The target is a protein from Bacillota, annotated as containing the C-terminal domain of the sporulation initiation factor Spo0A. Its site is mostly helical, mixing hydrophobic and charged side chains.

Target sequence: MKKRKNNKDLFDAIGKENGVTAEEVRREIEKAIMEARNNPDPEKQAEFKKYFGDGIPTPEEFIHTLAKELKKDQ

Starting nanobody: QVQLQESGGGLVQAGGSLRLSCAASGRTSSLIGMGWFRQAPGKEREFVAAVVLGNVLTYYADSVKGRFTISRDNAKNTVFLQMNSLKPEDTAVYYCAGTDSLGGASRPEKYAYWGKGTQVTVSS

The predicted pose of the binder on its target:
Amino acid sequence: MKKRKNNKDLFDAIGKENGVTAEEVRREIEKAIMEARNNPDPEKQAEFKKYFGDGIPTPEEFIHTLAKELKKDQ
Amino acid sequence: QVQLQESGGGLVQAGGSLRLSCAASGRTSSLIGMGWFRQAPGKEREFVAAVVLGNVLTYYADSVKGRFTISRDNAKNTVFLQMNSLKPEDTAVYYCAGTDSLGGASRPEKYAYWGKGTQVTVSS
């Protein structure tokens, strides 16, 4: 079994805190990824590419990267 | 391109509660996060709380942790700050802010959009 079960436990915890399901949490993250990738501002597109390259991150990768950047700036 | 409107401020006695609201309009699809900052007279603006990726990531200043809760409602464009156990030290103008940056949610310079602020006054 891959590490996906640990990430599902994370999404379960987030969902419980916010009164939504883990699947709704995952869908919200997927929408946010696509919104960030498709941002028409070239500066924001460059920012996305800086963190994730030319690929599309998984929801787990996206969360971990953003959480890491928030701690780094504090 | 994004307009932010705070509401819900007012006068409350110490130990009381207030709920602030922030409605976002305009090109809100570009917002990665929304947050609350506050500024007391004679002090620098300080971070209070932020929510990133809708409700997925939440962060709080140490001074409000356990007392304040940031959340979104059914509409992704409205963010709330539930403030409980208020203290006179919480007296400030509270600003809603929005960012489309992927980092720095506690840093005011990362926020491109700001509301006009709402006064919260906590009396002893």

Numbering runs sequentially along each chain, not by an antibody scheme. All structures and binding outcomes here were computed rather than measured.

## Variant 1: position 100

Asp100→Arg reversed a charge in the nanobody's CDR3. The starting design had no reliable pose, so the old contacts were unknown. The edit was predicted to impair binding and was dropped. The pose stayed uncertain, leaving no structural explanation.

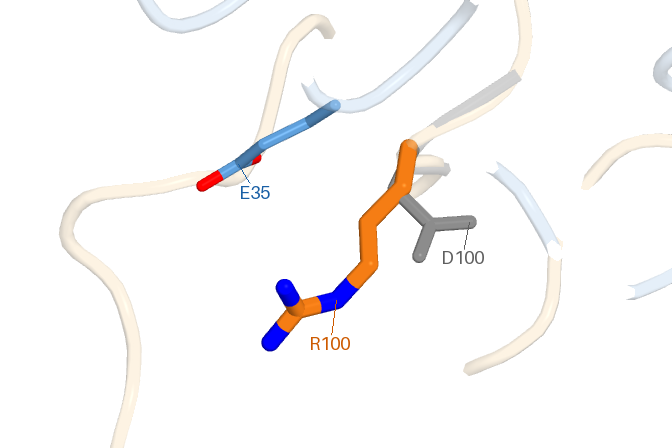
Asp100→Arg near target Glu35, with the old binder laid onto the new pose (old side chain gray, new orange, target residues blue). Here and below, any dashes link polar atoms that lie close in one sampled model; a bond that most other predictions lack is treated as absent in the text.

## Variant 2: positions 101, 104 and 107

Ser101→Gln + Gly104→Val + Arg107→Lys changed three CDR3 residues, none with known contacts. The result was a predicted loss, again without a dependable pose to explain it. The starting design stayed.

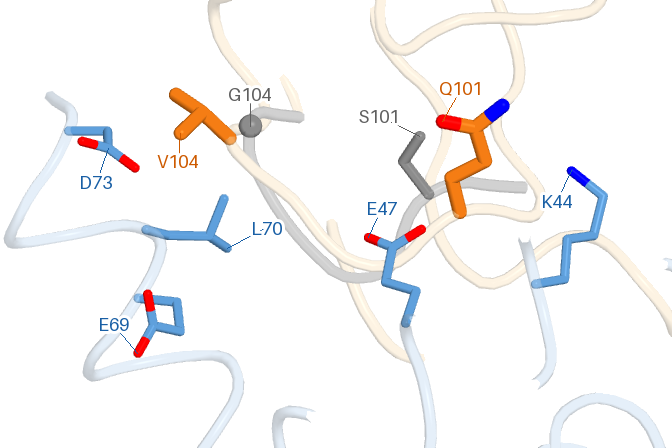
Ser101→Gln and Gly104→Val with target Lys44, Glu47, Leu70 and Asp73.

## Variant 3: positions 54, 55 and 106

Gly54→Arg + Asn55→Gln + Ser106→Leu enlarged two CDR2 residues and one in CDR3, all without established contacts. This brought a predicted gain and became the best design so far.

A credible pose emerged. Binder Arg54 formed a salt bridge with target Glu28, Gln55 hydrogen-bonded to target Asn18, and Leu106 lay against target Asp73 and Gln74. Longer side chains may have anchored both loops, though their separate contributions were unclear.

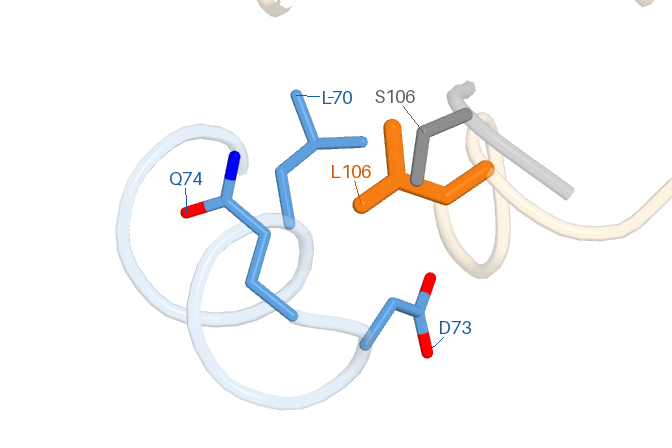
Ser106→Leu with target Leu70, Asp73 and Gln74.

## Variant 4: positions 52, 100 and 105

Val52→Phe + Asp100→Thr + Ala105→Phe altered both loops. Val52 and Ala105 had touched target Leu70, Ala105's backbone had bonded to target Asp73, and Asp100 had paired with target Lys44.

A large predicted loss ruled the variant out, and the pose became unreliable. Crowding by two rings, the missing charge, or both could have been responsible.

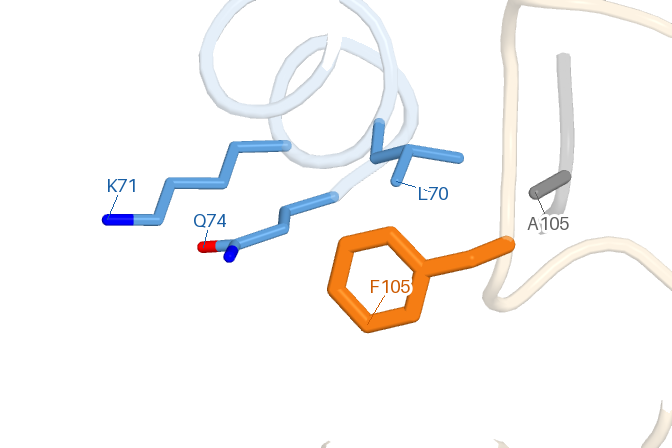
Ala105→Phe with target Leu70, Lys71 and Gln74.

## Variant 5: positions 55, 101 and 102

In Gln55→Gly + Ser101→Gly + Leu102→Phe, the first two edits removed hydrogen-bond partners of target Asn18 and Lys44. Leu102 had nestled among target Glu47, Phe48, Tyr51, Phe62 and Leu66.

Binding was predicted to be greatly impaired, and the edits were discarded. No trustworthy pose remained. The glycines may have loosened the loops, or the ring may have overfilled leucine's pocket.

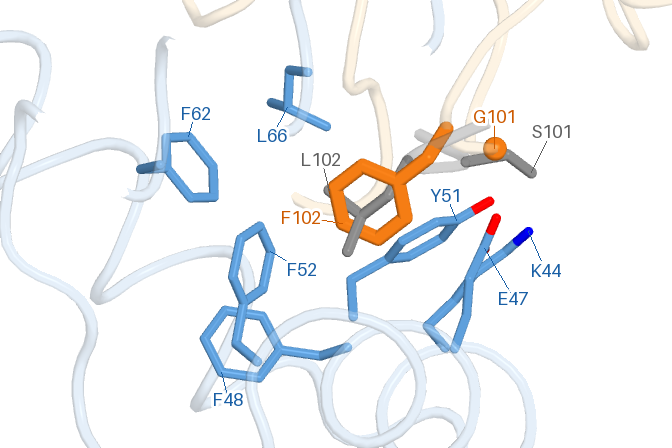
Leu102→Phe and Ser101→Gly with target Lys44, Glu47, Phe48, Tyr51 and Phe62.

## Variant 6: position 59

Tyr59→Pro replaced a CDR2 ring that rested on target Leu70. It was predicted to improve binding greatly and was carried forward.

Proline still touched Leu70, while binder Asp100 gained a hydrogen bond to target Asn39. Binder residues 101, 104 and 105 lost contacts. These exchanges hardly explain so large a change, but proline's constrained backbone may have helped seat the loops.

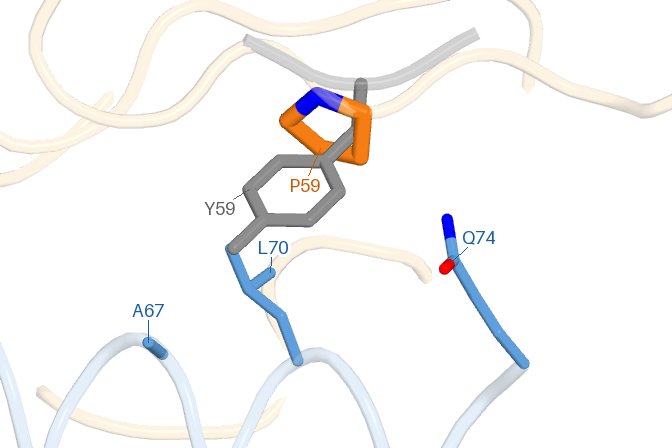
Tyr59→Pro with target Ala67, Leu70 and Gln74.

## Variant 7: positions 57, 104 and 106

Leu57→Ile + Gly104→Tyr + Leu106→Arg came next. Leu57 had covered target Leu66, Ala67 and Leu70, Gly104 had grazed target Asp73, and Leu106 had met Asp73 and Gln74.

The variant was rejected with a large predicted loss and no clear pose. Altered branching, new bulk and new charge arrived together, so the cause could not be singled out.

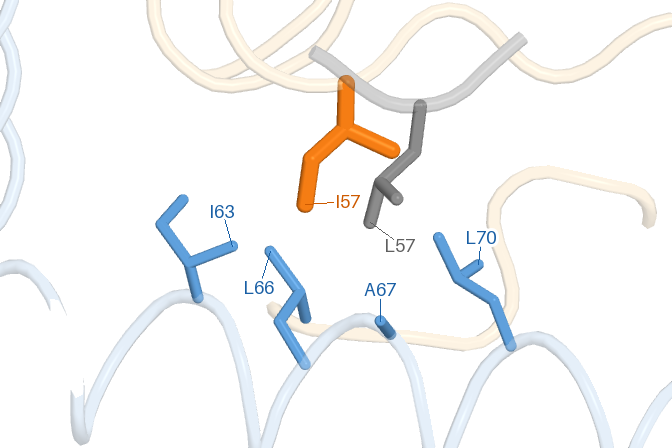
Leu57→Ile with target Ile63, Leu66, Ala67 and Leu70.

## Variant 8: position 103

Gly103→Arg added a side chain where the CDR3 backbone hydrogen-bonded to target Glu47. Predicted binding was essentially unchanged, and glycine stayed.

The backbone bond survived, as it needs no side chain. The pose shifted, and CDR2 apparently broke even, gaining contacts with target Glu28, Lys31 and Ala32 while losing those with Asn18 and Ile63.

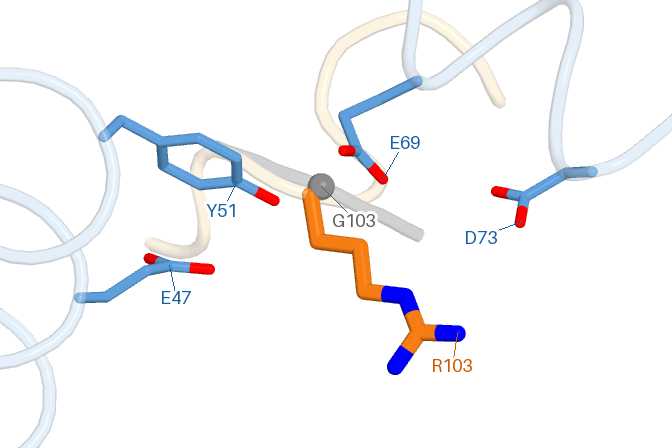
Gly103→Arg with target Glu47, Tyr51, Glu69 and Asp73.

## Variant 9: positions 27, 53 and 101

Arg27→Lys + Leu53→Ile + Ser101→Arg spanned all three CDRs. Arg27 had touched target Pro40, Leu53 had sat among target Ile29, Phe62, Ile63 and Leu66, and Ser101 had brushed target Lys44 and Glu47.

The set was predicted to impair binding and was not kept. Ile53 retained leucine's partners, but Lys27 made no stable contact. Arg101 formed a salt bridge with target Glu43 yet approached the positive Lys44, and binder Asp100 lost its bond to Asn39. Repulsion may have offset the new bridge.

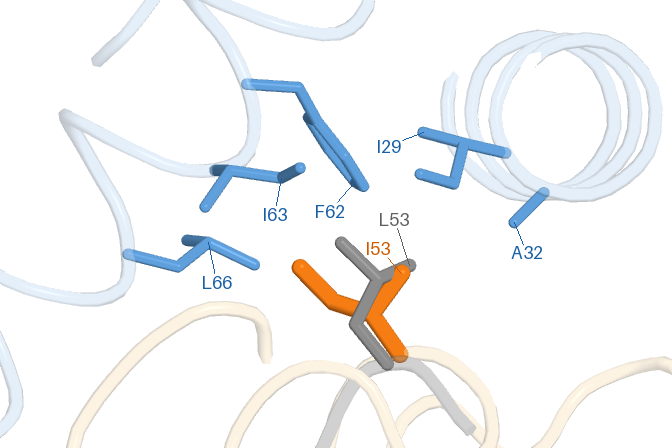
Leu53→Ile with target Ile29, Phe62, Ile63 and Leu66.

## Variant 10: positions 57 and 59

Leu57→Phe + Pro59→Tyr put aromatic rings in place of two residues touching target Leu70, with Leu57 also reaching Leu66 and Ala67. A large predicted loss followed, and neither edit was retained.

The pose was no longer dependable. Undoing the helpful proline was a plausible cause, so this said little about phenylalanine itself.

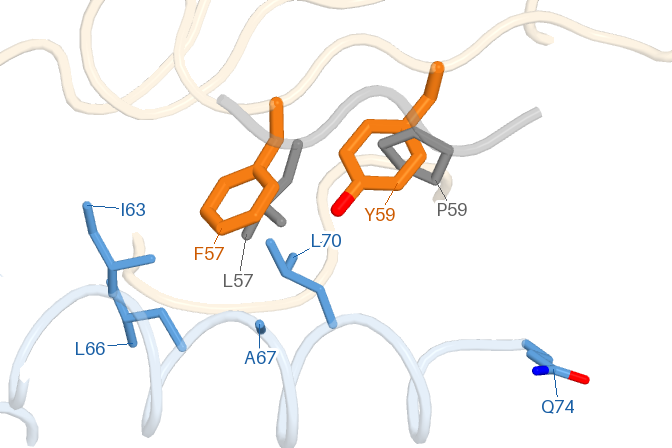
Leu57→Phe and Pro59→Tyr with target Leu66, Ala67 and Leu70.

## Variant 11: position 106

Leu106→Ser restored the starting residue where leucine lay against target Asp73 and Gln74. Binding was predicted to be strongly impaired, so leucine stayed.

This edit alone left the pose uncertain. Even beside polar residues, leucine probably supplied packing that the short serine could not.

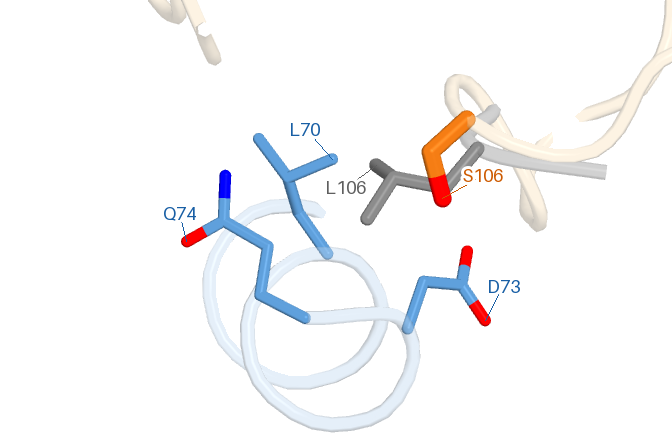
Leu106→Ser with target Leu70, Asp73 and Gln74.

## Variant 12: positions 55 and 56

Gln55→Thr + Val56→Met changed the binder's partner for target Asn18 and a valine touching target Ile14 and Ile63. The pair gave a large predicted loss and was set aside.

Threonine only skimmed Asn18, methionine touched only Ile14, and binder Asp100 lost its bond to Asn39. Threonine was perhaps too short, and methionine a poorer fit than compact valine.

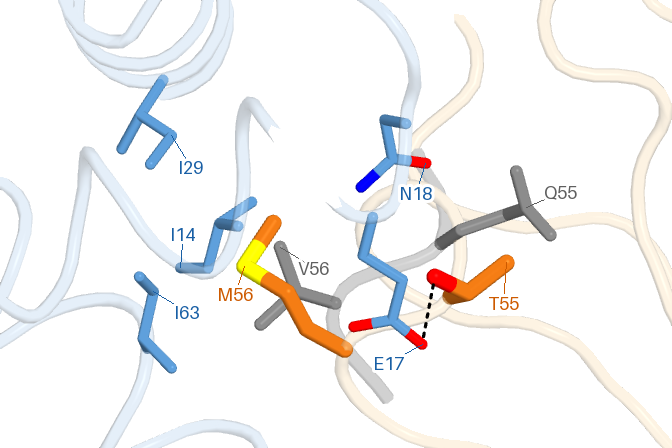
Gln55→Thr and Val56→Met with target Ile14, Asn18 and Ile63.

## Variant 13: position 52

Val52→Trp enlarged a residue now in only light contact with target Leu66 and Leu70. It was predicted to impair binding severely, and valine remained.

Tryptophan merely grazed Leu66, although binder Ile32 and Ala105 gained contacts with target Phe62 and Leu70. The contacts did not explain the loss; the bulky ring may have strained the loops.

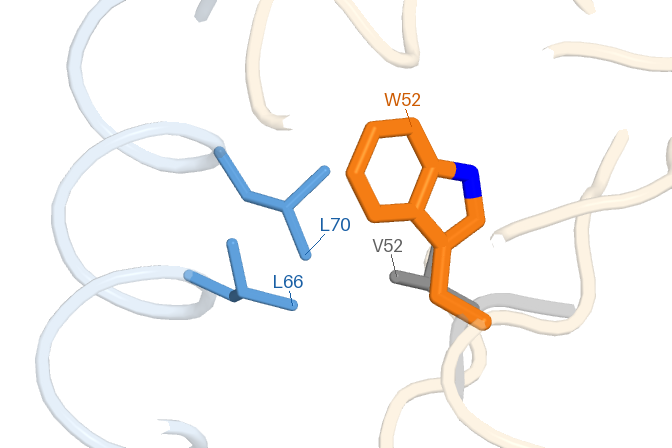
Val52→Trp with target Leu66 and Leu70.

## Variant 14: positions 57 and 101

Leu57→Phe + Ser101→Trp replaced the leucine over target Leu66, Ala67 and Leu70, and the serine at the edge of target Lys44 and Glu47. With a predicted gain, this became the best design so far.

Phe57 extended its reach to target Ile63. Trp101 lay across target Glu43, Lys44 and Glu47, as arginine had, but without a positive charge. Broader packing by either or both rings probably outweighed contacts lost by binder Leu53, Pro59 and Arg107. Phe57 was evidently compatible with the site when Pro59 remained.

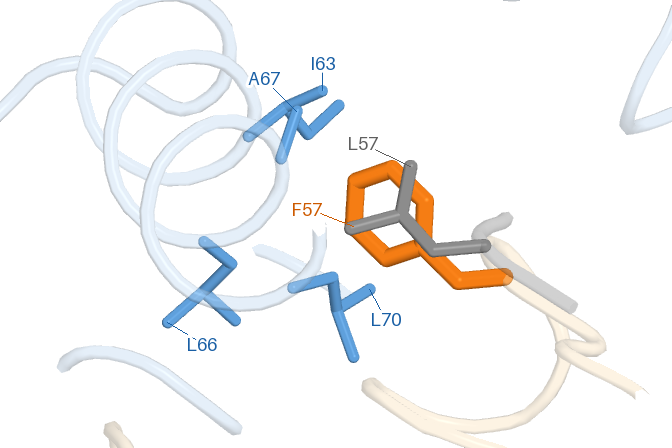
Leu57→Phe with target Ile63, Leu66, Ala67 and Leu70.

## Variant 15: positions 53 and 55

Leu53→Ala + Gln55→Phe shrank a residue touching target Ile29, Phe62 and Leu66, and removed the hydrogen bond to target Asn18. Predicted binding hardly moved, and the edits were not adopted.

Alanine made only faint contacts, whereas Phe55 spread over target Ile14, Asn18, Val20, Val25 and Glu28. Packing gained at one position may have repaid packing lost at the other.

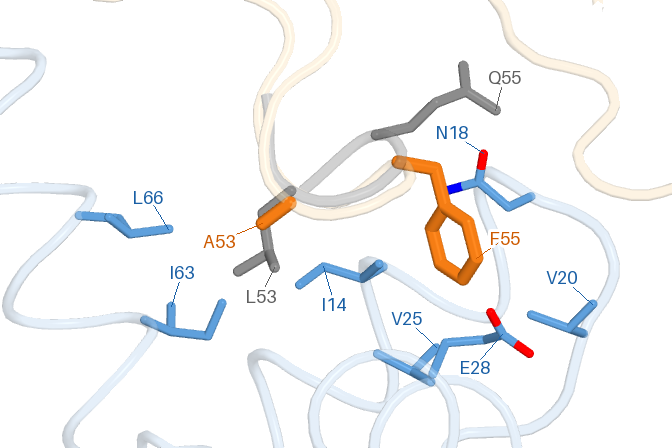
Leu53→Ala and Gln55→Phe with target Ile14, Asn18, Val25, Ile63 and Leu66.

## Variant 16: position 100

Asp100→Asn neutralized the residue that bonded to target Asn39 and formed a salt bridge with target Lys44. The predicted loss was large, and aspartate was kept.

Asparagine still touched Lys44 but made neither bond, and binder Leu53 and Gln55 also lost contacts. Since the two side chains are similar in size, the negative charge was probably what mattered.

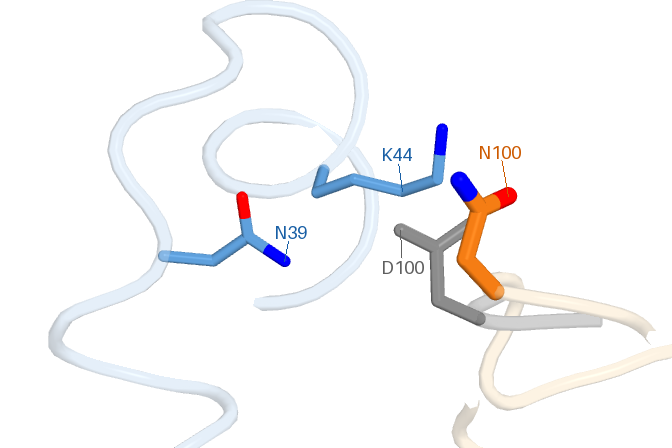
Asp100→Asn with target Asn39 and Lys44.

## Variant 17: position 53

Leu53→Gln introduced an amide where leucine met target Ile29, Phe62 and Leu66. It was predicted to impair binding sharply and was dropped.

Glutamine lost Ile29, and binder Asp100 lost its bond to Asn39, despite added contacts from binder Arg54 and Arg107. Burying a polar group among hydrophobic residues was probably costly, a penalty alanine would have avoided.

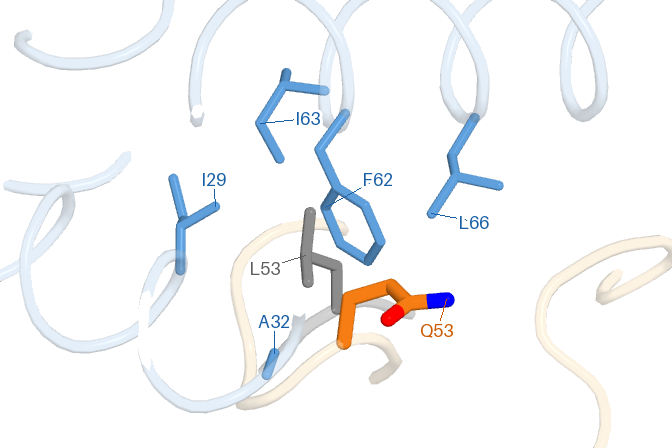
Leu53→Gln with target Ile29, Phe62 and Leu66.

## Variant 18: positions 100, 102 and 103

Asp100→Ala + Leu102→Asn + Gly103→Asn changed the partner of target Asn39 and Lys44, the leucine in the aromatic pocket, and a glycine bonded to target Glu47.

A large predicted loss excluded the variant, which had no reliable pose. Removing the charge and making the pocket residue polar could each have contributed.

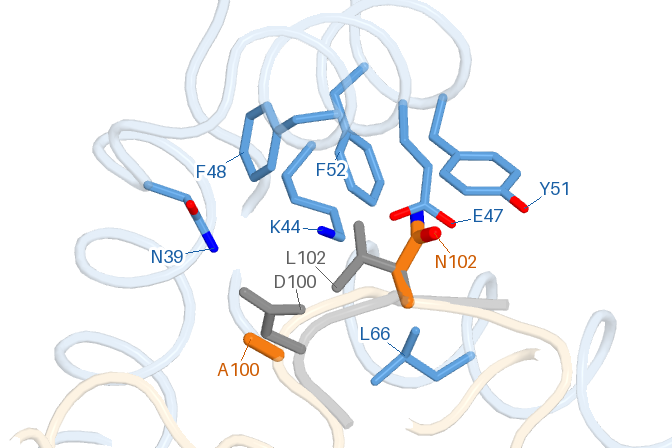
Leu102→Asn and Asp100→Ala with target Asn39, Lys44, Phe48 and Tyr51, the variant laid onto the earlier design's pose.

## What this target wants

Variant 14 was the best overall, with a confidently modelled interface and a large predicted gain over the start. It carried Gly54→Arg + Asn55→Gln + Leu57→Phe + Tyr59→Pro + Ser101→Trp + Ser106→Leu.

Final sequence: QVQLQESGGGLVQAGGSLRLSCAASGRTSSLIGMGWFRQAPGKEREFVAAVVLRQVFTPYADSVKGRFTISRDNAKNTVFLQMNSLKPEDTAVYYCAGTDWLGGALRPEKYAYWGKGTQVTVSS

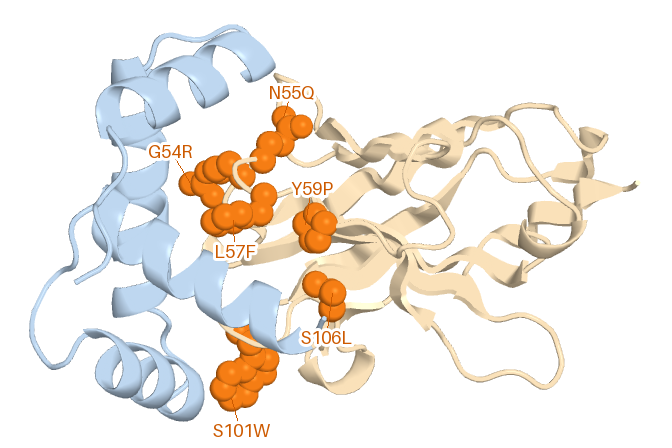
The final complex, with the target pale blue, the binder pale orange and side chains that differ from the start as orange spheres.

The predictions favored a hydrophobic center. Binder Ile32, Leu53, Val56 and Phe57 covered the target patch formed by Ile14, Ile29, Phe62, Ile63, Leu66, Ala67 and Leu70, while Leu102 sat against target Phe48, Tyr51, Phe62 and Leu66.

Around that center, single edits most clearly supported a negative Asp100 facing target Asn39 and Lys44, leucine at 106 beside target Asp73, and proline at 59. Arg54 opposite target Glu28, Gln55 at target Asn18 and the broad Trp101 also belonged to the favored design, but none was tested alone.

The predictions argued against neutralizing binder position 100, a polar side chain at 53, a bulky aromatic at 52, serine at 106 and a return to tyrosine at 59.